Engineer: The target is an archaeal LexA repressor DNA-binding domain-containing protein: MSRKLTEFQKKVYDFIKEHNEMIVSNVPKNMRGAIPSLKNAGLIETFRKPVTQWASKKKLFVKSINKKHP

The starting nanobody, numbered sequentially along its chain, is: QVQLVESGGGLVQAGGSLKVSCAASGRTSGINLMAWFRQAPGKEREFVSGIDRGGSTDYADSVKGRFTISRDNTKNTVSLQMDSLKPEDTAVYYCAAHRGGSVLLTEERFFDYWGQGTQVTVSS

This is the structural model for those sequences.
């Protein structure tokens, strides 16, 4: 029951990869819907951390999972 | 760390058959999708076929009906049976693997691990 990625999902992946790591709320709203599927596919991951070392609250971040290319 | 090792390449006549295999070793847990790509001299690497852990398959249009991909999850191996071979199938065949969920991916930028390749040459 595996599904192919849509062209939109691939666009979102490439956007996240270009930014290396970013706060999820900074991802355009129209792209955020692809995050769960890309995460499930093993292409991106999410995590919580402070924006700065002295920030009291953590934010949700997203980053691409590194892929090696020959 | 995952290592992929291809075997079974060689020289065959047009119309013949050949089977290539790929063995995965190392930290293979979480490897869901395994695939074959190929690269002919002077051309870009292209997707040939893929198979996920559940047995779902995909094939490039140019090989449908002639190539059959199969997988043994207990041995972490994937094989590509190539029948009705043509000179245009001549290429280095690469095994690739993707760590992640249940998706079929056909673009090389999505694959985590790559083998060294095995040469397949089809003479007329």
């Amino acid at each position: 029951m595996s599904r192919k990625l849509t062209e939109f999902q691939k666009k979102v992946y490439d956007f996240i990869k270009e930014h290396n790591e970013m706060i999820v709320s900074n991802v355009p709203k129209n792209m955020r819907g692809a995050i769960p599927s890309l995460k499930n596919a093993g292409l991106i991951e999410t995590f919580r951390k402070p924006v700065t070392q002295w920030a009291s609250k953590k934010k949700l971040f997203v980053k691409s999972i590194n892929k090696k290319h020959p | 760390q995952v290592q992929l090792v291809e075997s079974g390449g060689g020289l065959v006549q047009a119309g013949g058959s050949l089977k290539v295999s790929c063995a995965a070793s190392g930290r293979t847990s979480g490897i869901n999708l395994m695939a074959w790509f190929r690269q002919a001299p002077g051309k870009e690497r292209e997707f040939v076929s893929g198979i996920d852990r559940g047995g779902s398959t995909d094939y490039a249009d140019s090989v449908k009906g002639r190539f059959t991909i199969s997988r043994d999850n207990t041995k972490n191996t994937v094989s590509l049976q190539m029948d009705s071979l043509k000179p245009e199938d001549t290429a280095v065949y690469y095994c690739a693997a993707h760590r992640g969920g249940s998706v079929l991916l056909t673009e090389e930028r999505f694959f985590d691990y790559w083998g060294q390749g095995t040469q397949v040459t089809v003479s007329s």

Analyst: Every structure and outcome here is a computed prediction, with no laboratory measurement behind it.

Engineer: Up, down or flat: binding with phenylalanine in place of the binder's Asp52 and asparagine in place of Phe111?

Analyst: Far down, by prediction. Asp52 in CDR2 hydrogen-bonds to the target's Ser2, which a phenylalanine side chain cannot do, while Phe111 in CDR3 only grazes the target. The variant cannot be placed reliably, so that bond is only a suspected cause. The starting design remains the parent.

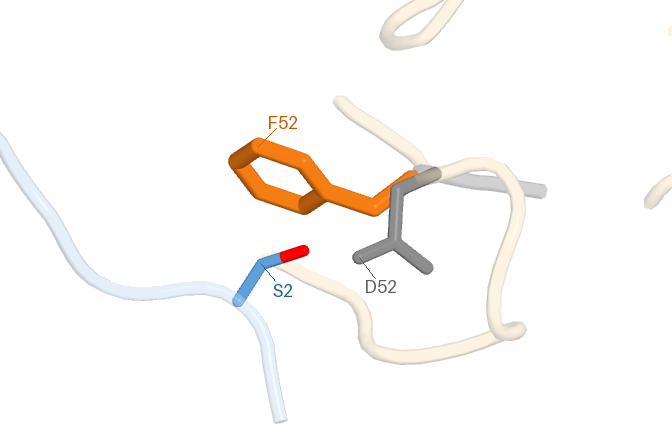
Phenylalanine in place of Asp52 is overlaid on the parent's pose near target Ser2, with the old side chain gray, the new one orange and the target blue. Here and below, any dashes link polar atoms that lie close in one sampled model; the text follows the consensus of the predictions, so the two can differ.

Engineer: With phenylalanine in place of Gly101 and glycine in place of Leu104, would binding suffer?

Analyst: Yes, severely, in the prediction. Both CDR3 residues form backbone hydrogen bonds, to the target's Asn40 and Arg3 respectively. The new contacts are uncertain, but adding bulk at one and flexibility at the other may disturb that pairing.

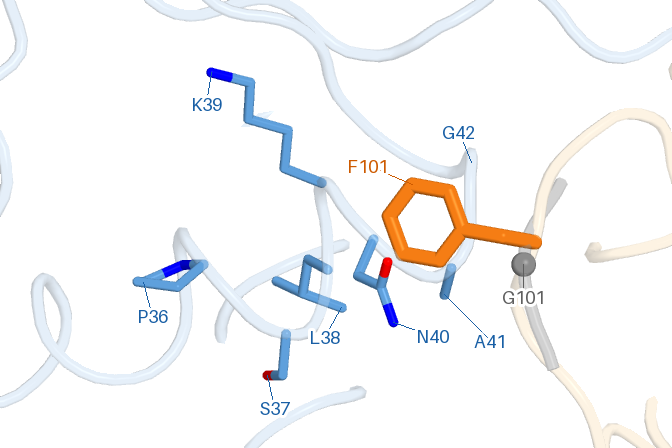
Phenylalanine in place of Gly101 is overlaid on the parent's pose beside target Pro36 through Gly42.

Engineer: Does phenylalanine in place of Arg99, with isoleucine in place of Gly100, improve or worsen binding?

Analyst: It is predicted to worsen it. Both original CDR3 residues merely brush the target around Ala41 and Gly42, and the variant's position is uncertain, so contacts do not explain the drop.

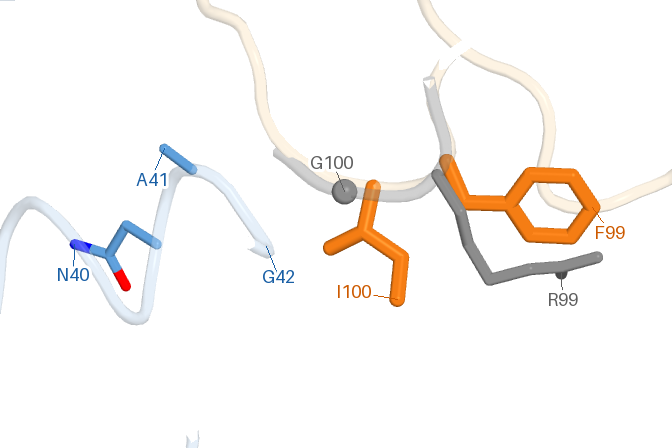
Phenylalanine in place of Arg99 and isoleucine in place of Gly100 appear with target Asn40, Ala41 and Gly42.

Engineer: How do histidine in place of Gly101 and asparagine in place of Arg109 affect recognition?

Analyst: Predicted recognition suffers greatly. In the parent's CDR3, Gly101 pairs with the backbone of target Asn40, and Arg109 forms a salt bridge with target Asp14. No dependable pose emerges, but histidine may strain the loop, and neutral asparagine cannot keep the bridge.

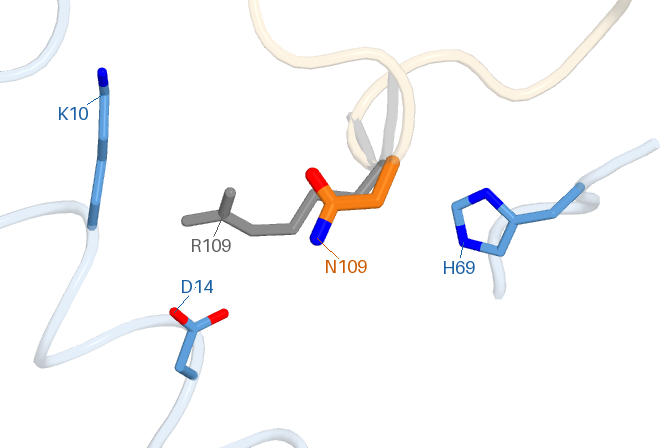
Asparagine in place of Arg109 is overlaid on the parent's pose near target Lys10, Asp14 and His69.

Engineer: Up, down or flat with serine in place of Leu104 and lysine in place of Glu108?

Analyst: Computed binding is sharply down. Leu104 rests against target Ser2, while Glu108 has no lasting contact. Serine may offer too little surface, or the charge reversal may disfavor this lysine-rich target; the modelled complex is too uncertain to tell.

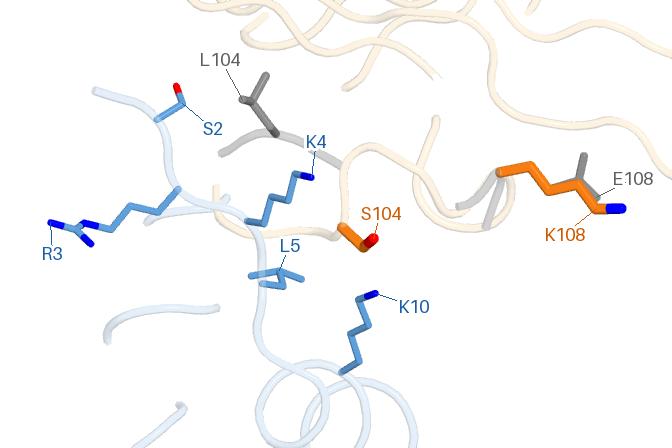
Serine in place of Leu104 and lysine in place of Glu108 are overlaid on the parent's pose near target Ser2 through Leu5 and Lys10.

Engineer: Would binding suffer with tryptophan in place of Asp58 and tyrosine in place of Gly100?

Analyst: Yes, a large loss is expected. Tryptophan cannot keep the salt bridge from CDR2's Asp58 to target Lys4, and tyrosine may crowd CDR3. Without a trustworthy pose, both explanations remain inferences.

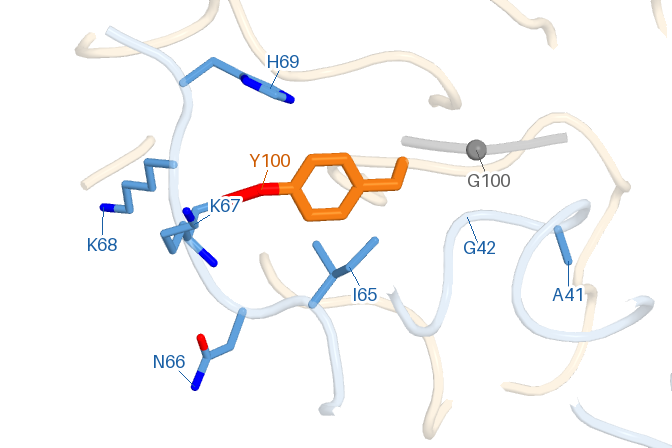
Tyrosine in place of Gly100 appears with target Ala41, Gly42 and Ile65 through His69.

Engineer: Does glutamate in place of Asp58, with glutamine in place of Glu107, improve or worsen binding?

Analyst: It greatly worsens modelled binding, leaving the new contacts unclear. Glu107 in CDR3 lies near the target's like-charged Glu7 but forms a salt bridge with its Lys10. Losing that bridge may outweigh any relief from repulsion, though lengthening Asp58 could also matter.

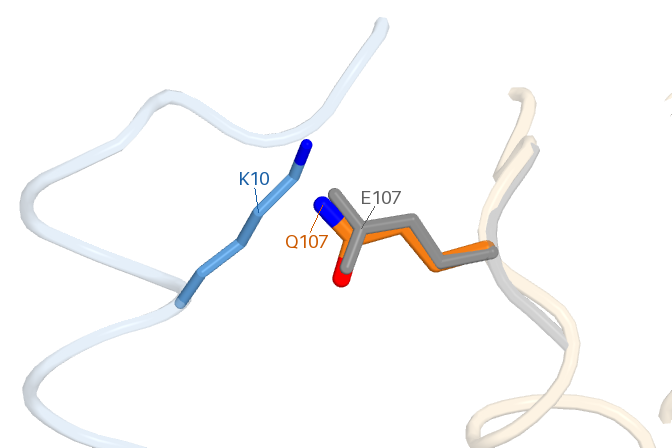
Glutamine in place of Glu107 is overlaid on the parent's pose beside target Lys10.

Engineer: What happens to recognition with glutamate in place of Ser102 and tyrosine in place of Leu104?

Analyst: It is predicted to stay essentially the same. Both CDR3 positions still touch target Ser2. Glu102 adds a backbone bond to target Arg3, while Tyr104 reaches the target's Lys4 and pairs with its Leu5 backbone. The binder's Asn32 and Asp52 also gain contacts with Ser2. These additions bring no clear benefit, so the parent stays.

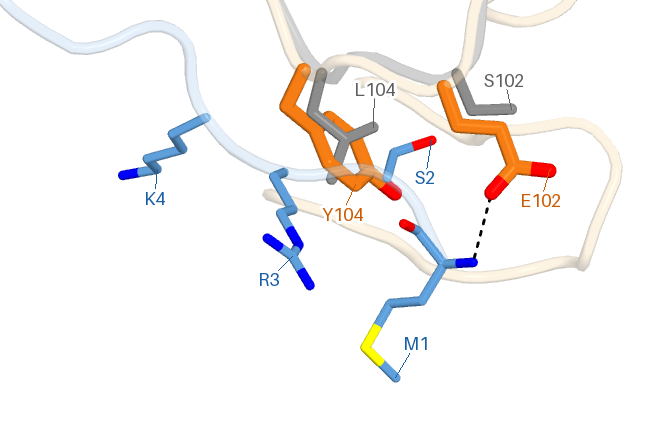
Glutamate in place of Ser102 and tyrosine in place of Leu104 appear with target Met1 through Lys4.

Engineer: Up, down or flat with arginine in place of His98 and valine in place of Phe111?

Analyst: Steeply down, as computed. His98 in CDR3 hydrogen-bonds to the target's Ala41 backbone and Lys67, and leans on its Leu43. The variant has no reliable placement, but a long, positive arginine plausibly fits poorly beside that lysine. Losing Phe111 may contribute.

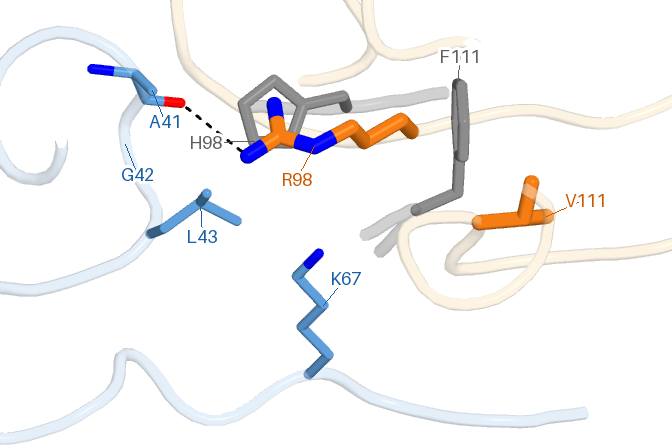
Arginine in place of His98 and valine in place of Phe111 appear with target Ala41, Gly42, Leu43 and Lys67.

Engineer: With lysine in place of Arg99 and methionine in place of Leu105, would binding suffer?

Analyst: Yes, heavily, by prediction. Arg99 hardly meets the target, while Leu105 sits against target Leu5. Both replacements are conservative, and with the pose unresolved, contacts cannot account for so large a fall.

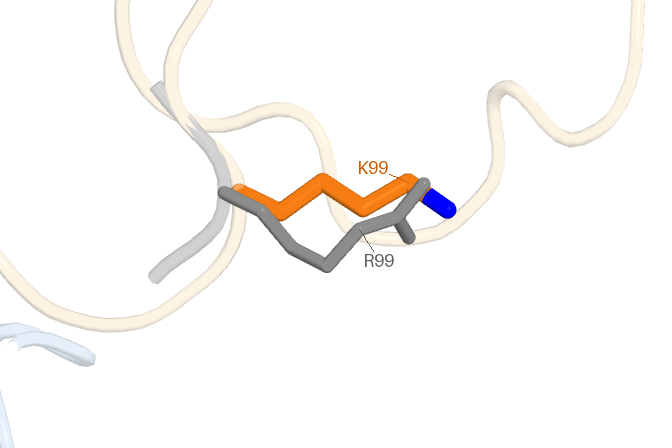
Lysine in place of Arg99 is overlaid on the parent's pose, with no target residue close enough to draw.

Engineer: Does serine in place of Asp52, with asparagine in place of Arg109, improve or worsen binding?

Analyst: Expected binding is much worse, and the pose is doubtful. The parent's hydrogen bond to target Ser2 and salt bridge to target Asp14 are both at stake. Asn109 has now fared badly twice, which suggests the bridge matters, but each time another replacement accompanies it.

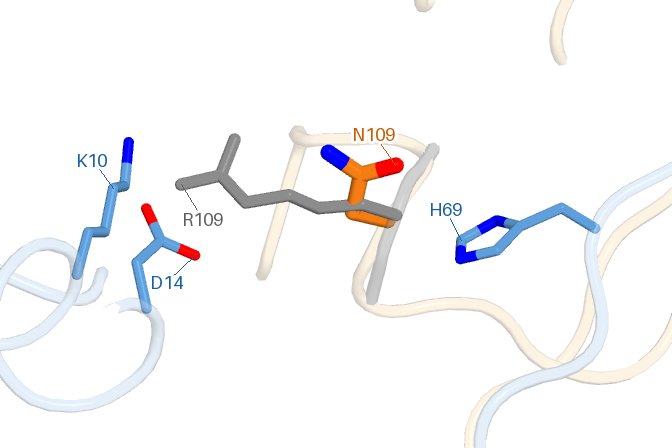
Asparagine in place of Arg109 is superimposed on the parent's pose beside target Lys10, Asp14 and His69.

Engineer: Help me understand recognition with leucine in place of Glu107 and proline in place of Phe110.

Analyst: Modelled recognition suffers badly. Phe110 in CDR3 nestles among the target's Leu5, Lys10, Tyr13 and Leu43. The new arrangement is uncertain, but proline probably vacates that largely hydrophobic patch and bends the loop, while leucine cannot form a salt bridge with Lys10.

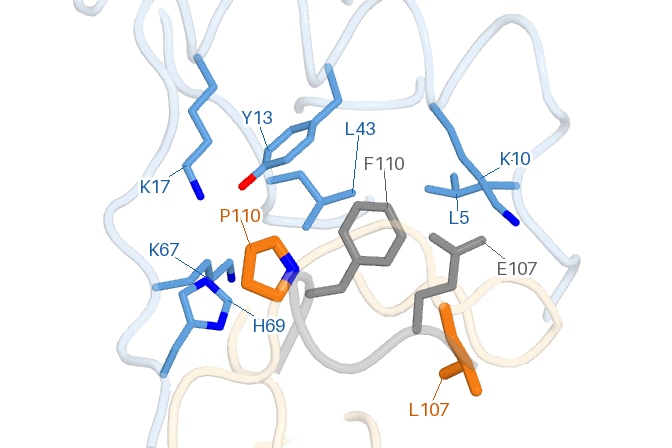
Leucine in place of Glu107 and proline in place of Phe110 are overlaid on the parent's pose near target Leu5, Lys10, Tyr13 and Leu43.

Engineer: Up, down or flat with tryptophan in place of Leu104 and threonine in place of Asp112?

Analyst: Up, by prediction, and this variant becomes the parent. Trp104 keeps the contacts with target Ser2 and Arg3 and also lies against Lys4, whose long carbon chain suits a broad ring. At CDR3 position 112, contact with target Lys67 gives way to a hydrogen bond with target Asn66, which also bonds to the binder's backbone at Arg109 and Phe110. Either replacement could drive the gain.

Meanwhile, the binder's Asp58 loses its salt bridge, and its Glu107 no longer sits near target Glu7 or presses against Lys10, though the bridge to that lysine survives.

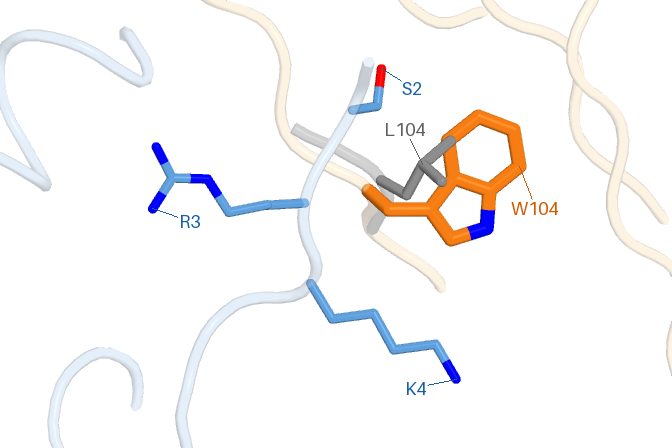
Tryptophan in place of Leu104 appears with target Ser2, Arg3 and Lys4.

Engineer: Would binding suffer with glycine in place of Asn32 and isoleucine in place of Val103?

Analyst: Yes, it is computed to weaken, so neither is kept. Gly32 in CDR1 gives up a faint touch on target Ser2. Ile103 retains the target's Leu5 and Ala41 and adds Arg3, but the binder's Arg109 loses its backbone bond to target Asn66, perhaps because CDR3 shifts.

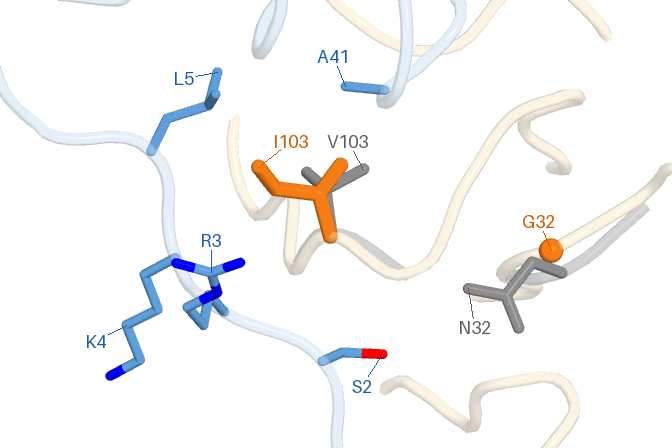
Glycine in place of Asn32 and isoleucine in place of Val103 appear with target Ser2 through Leu5 and Ala41.

Engineer: Does phenylalanine in place of Gly100, with leucine in place of Val103, improve or worsen binding?

Analyst: It worsens predicted binding drastically, with no credible pose. Every variant enlarging Gly100 or Val103 has lost ground, suggesting limited room near target Ala41, though neither position is changed alone.

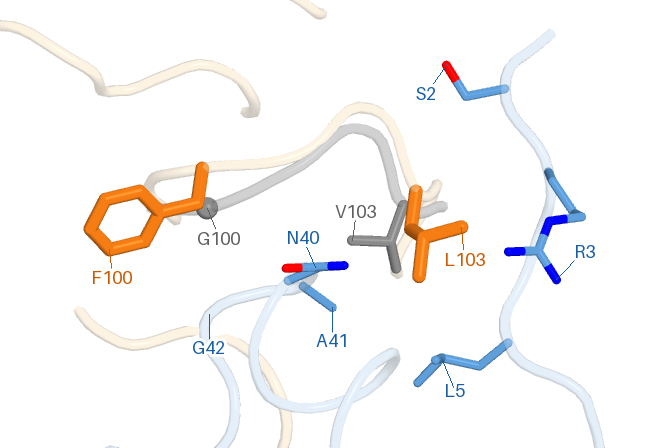
Phenylalanine in place of Gly100 and leucine in place of Val103 appear with target Leu5, Asn40, Ala41 and Gly42.

Engineer: How does recognition respond to proline in place of Ser102 and phenylalanine in place of Leu105?

Analyst: Predicted recognition improves, and both are kept. Pro102 preserves the parent's contact with target Ser2 and backbone bond to target Arg3. Phe105 stays on the target's Leu5 but gives up its Leu43. The binder's Trp104 gains a backbone bond to Leu5, and Glu107 again rests against target Lys10. Proline may stiffen the loop in a useful shape, or the aromatic ring may seat it better.

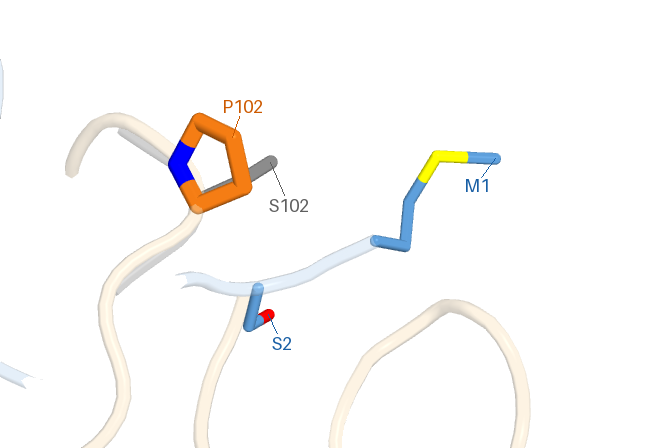
Proline in place of Ser102 appears with target Met1 and Ser2.

Engineer: Which design is best overall?

Analyst: The one carrying Pro102, Trp104, Phe105 and Thr112. Its interface is confidently modelled, and it is predicted to bind far better than the start: QVQLVESGGGLVQAGGSLKVSCAASGRTSGINLMAWFRQAPGKEREFVSGIDRGGSTDYADSVKGRFTISRDNTKNTVSLQMDSLKPEDTAVYYCAAHRGGPVWFTEERFFTYWGQGTQVTVSS

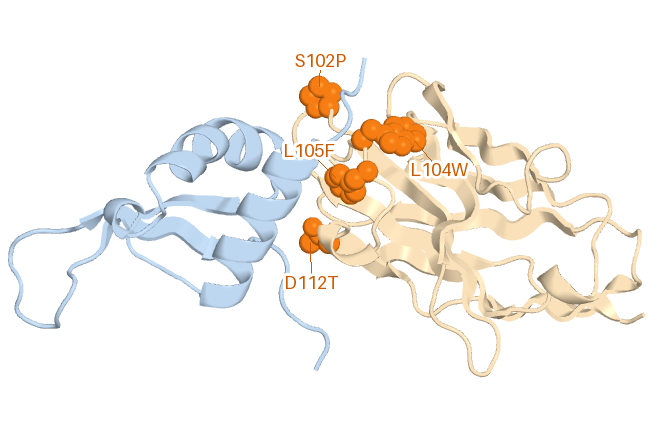
The whole final complex shows the target in pale blue, the binder in pale orange and the side chains that differ from the start as orange spheres.

Engineer: What does this target want from a binder?

Analyst: The predictions favor a CDR3 that pairs its backbone with the target's N-terminal loop at Arg3 and Leu5, using proline at 102, compact valine at 103 and aromatics at 104 and 105. The binder's Asn32 and Asp52 supply polar partners for target Ser2.

They also favor an aromatic Phe110 in the target's hydrophobic patch, an acidic Glu107 facing target Lys10 and a basic Arg109 facing target Asp14. The binder's His98, Gly101 and Thr112 add hydrogen bonds to the target's Ala41, Asn40 and Asn66 respectively.

They disfavor bulk at binder positions 100 and 101, larger residues at 103, small ones at 104, neutralising 107 or 109, and losing the rings at 98 and 110. Because every variant pairs two replacements, each single-position preference remains an inference.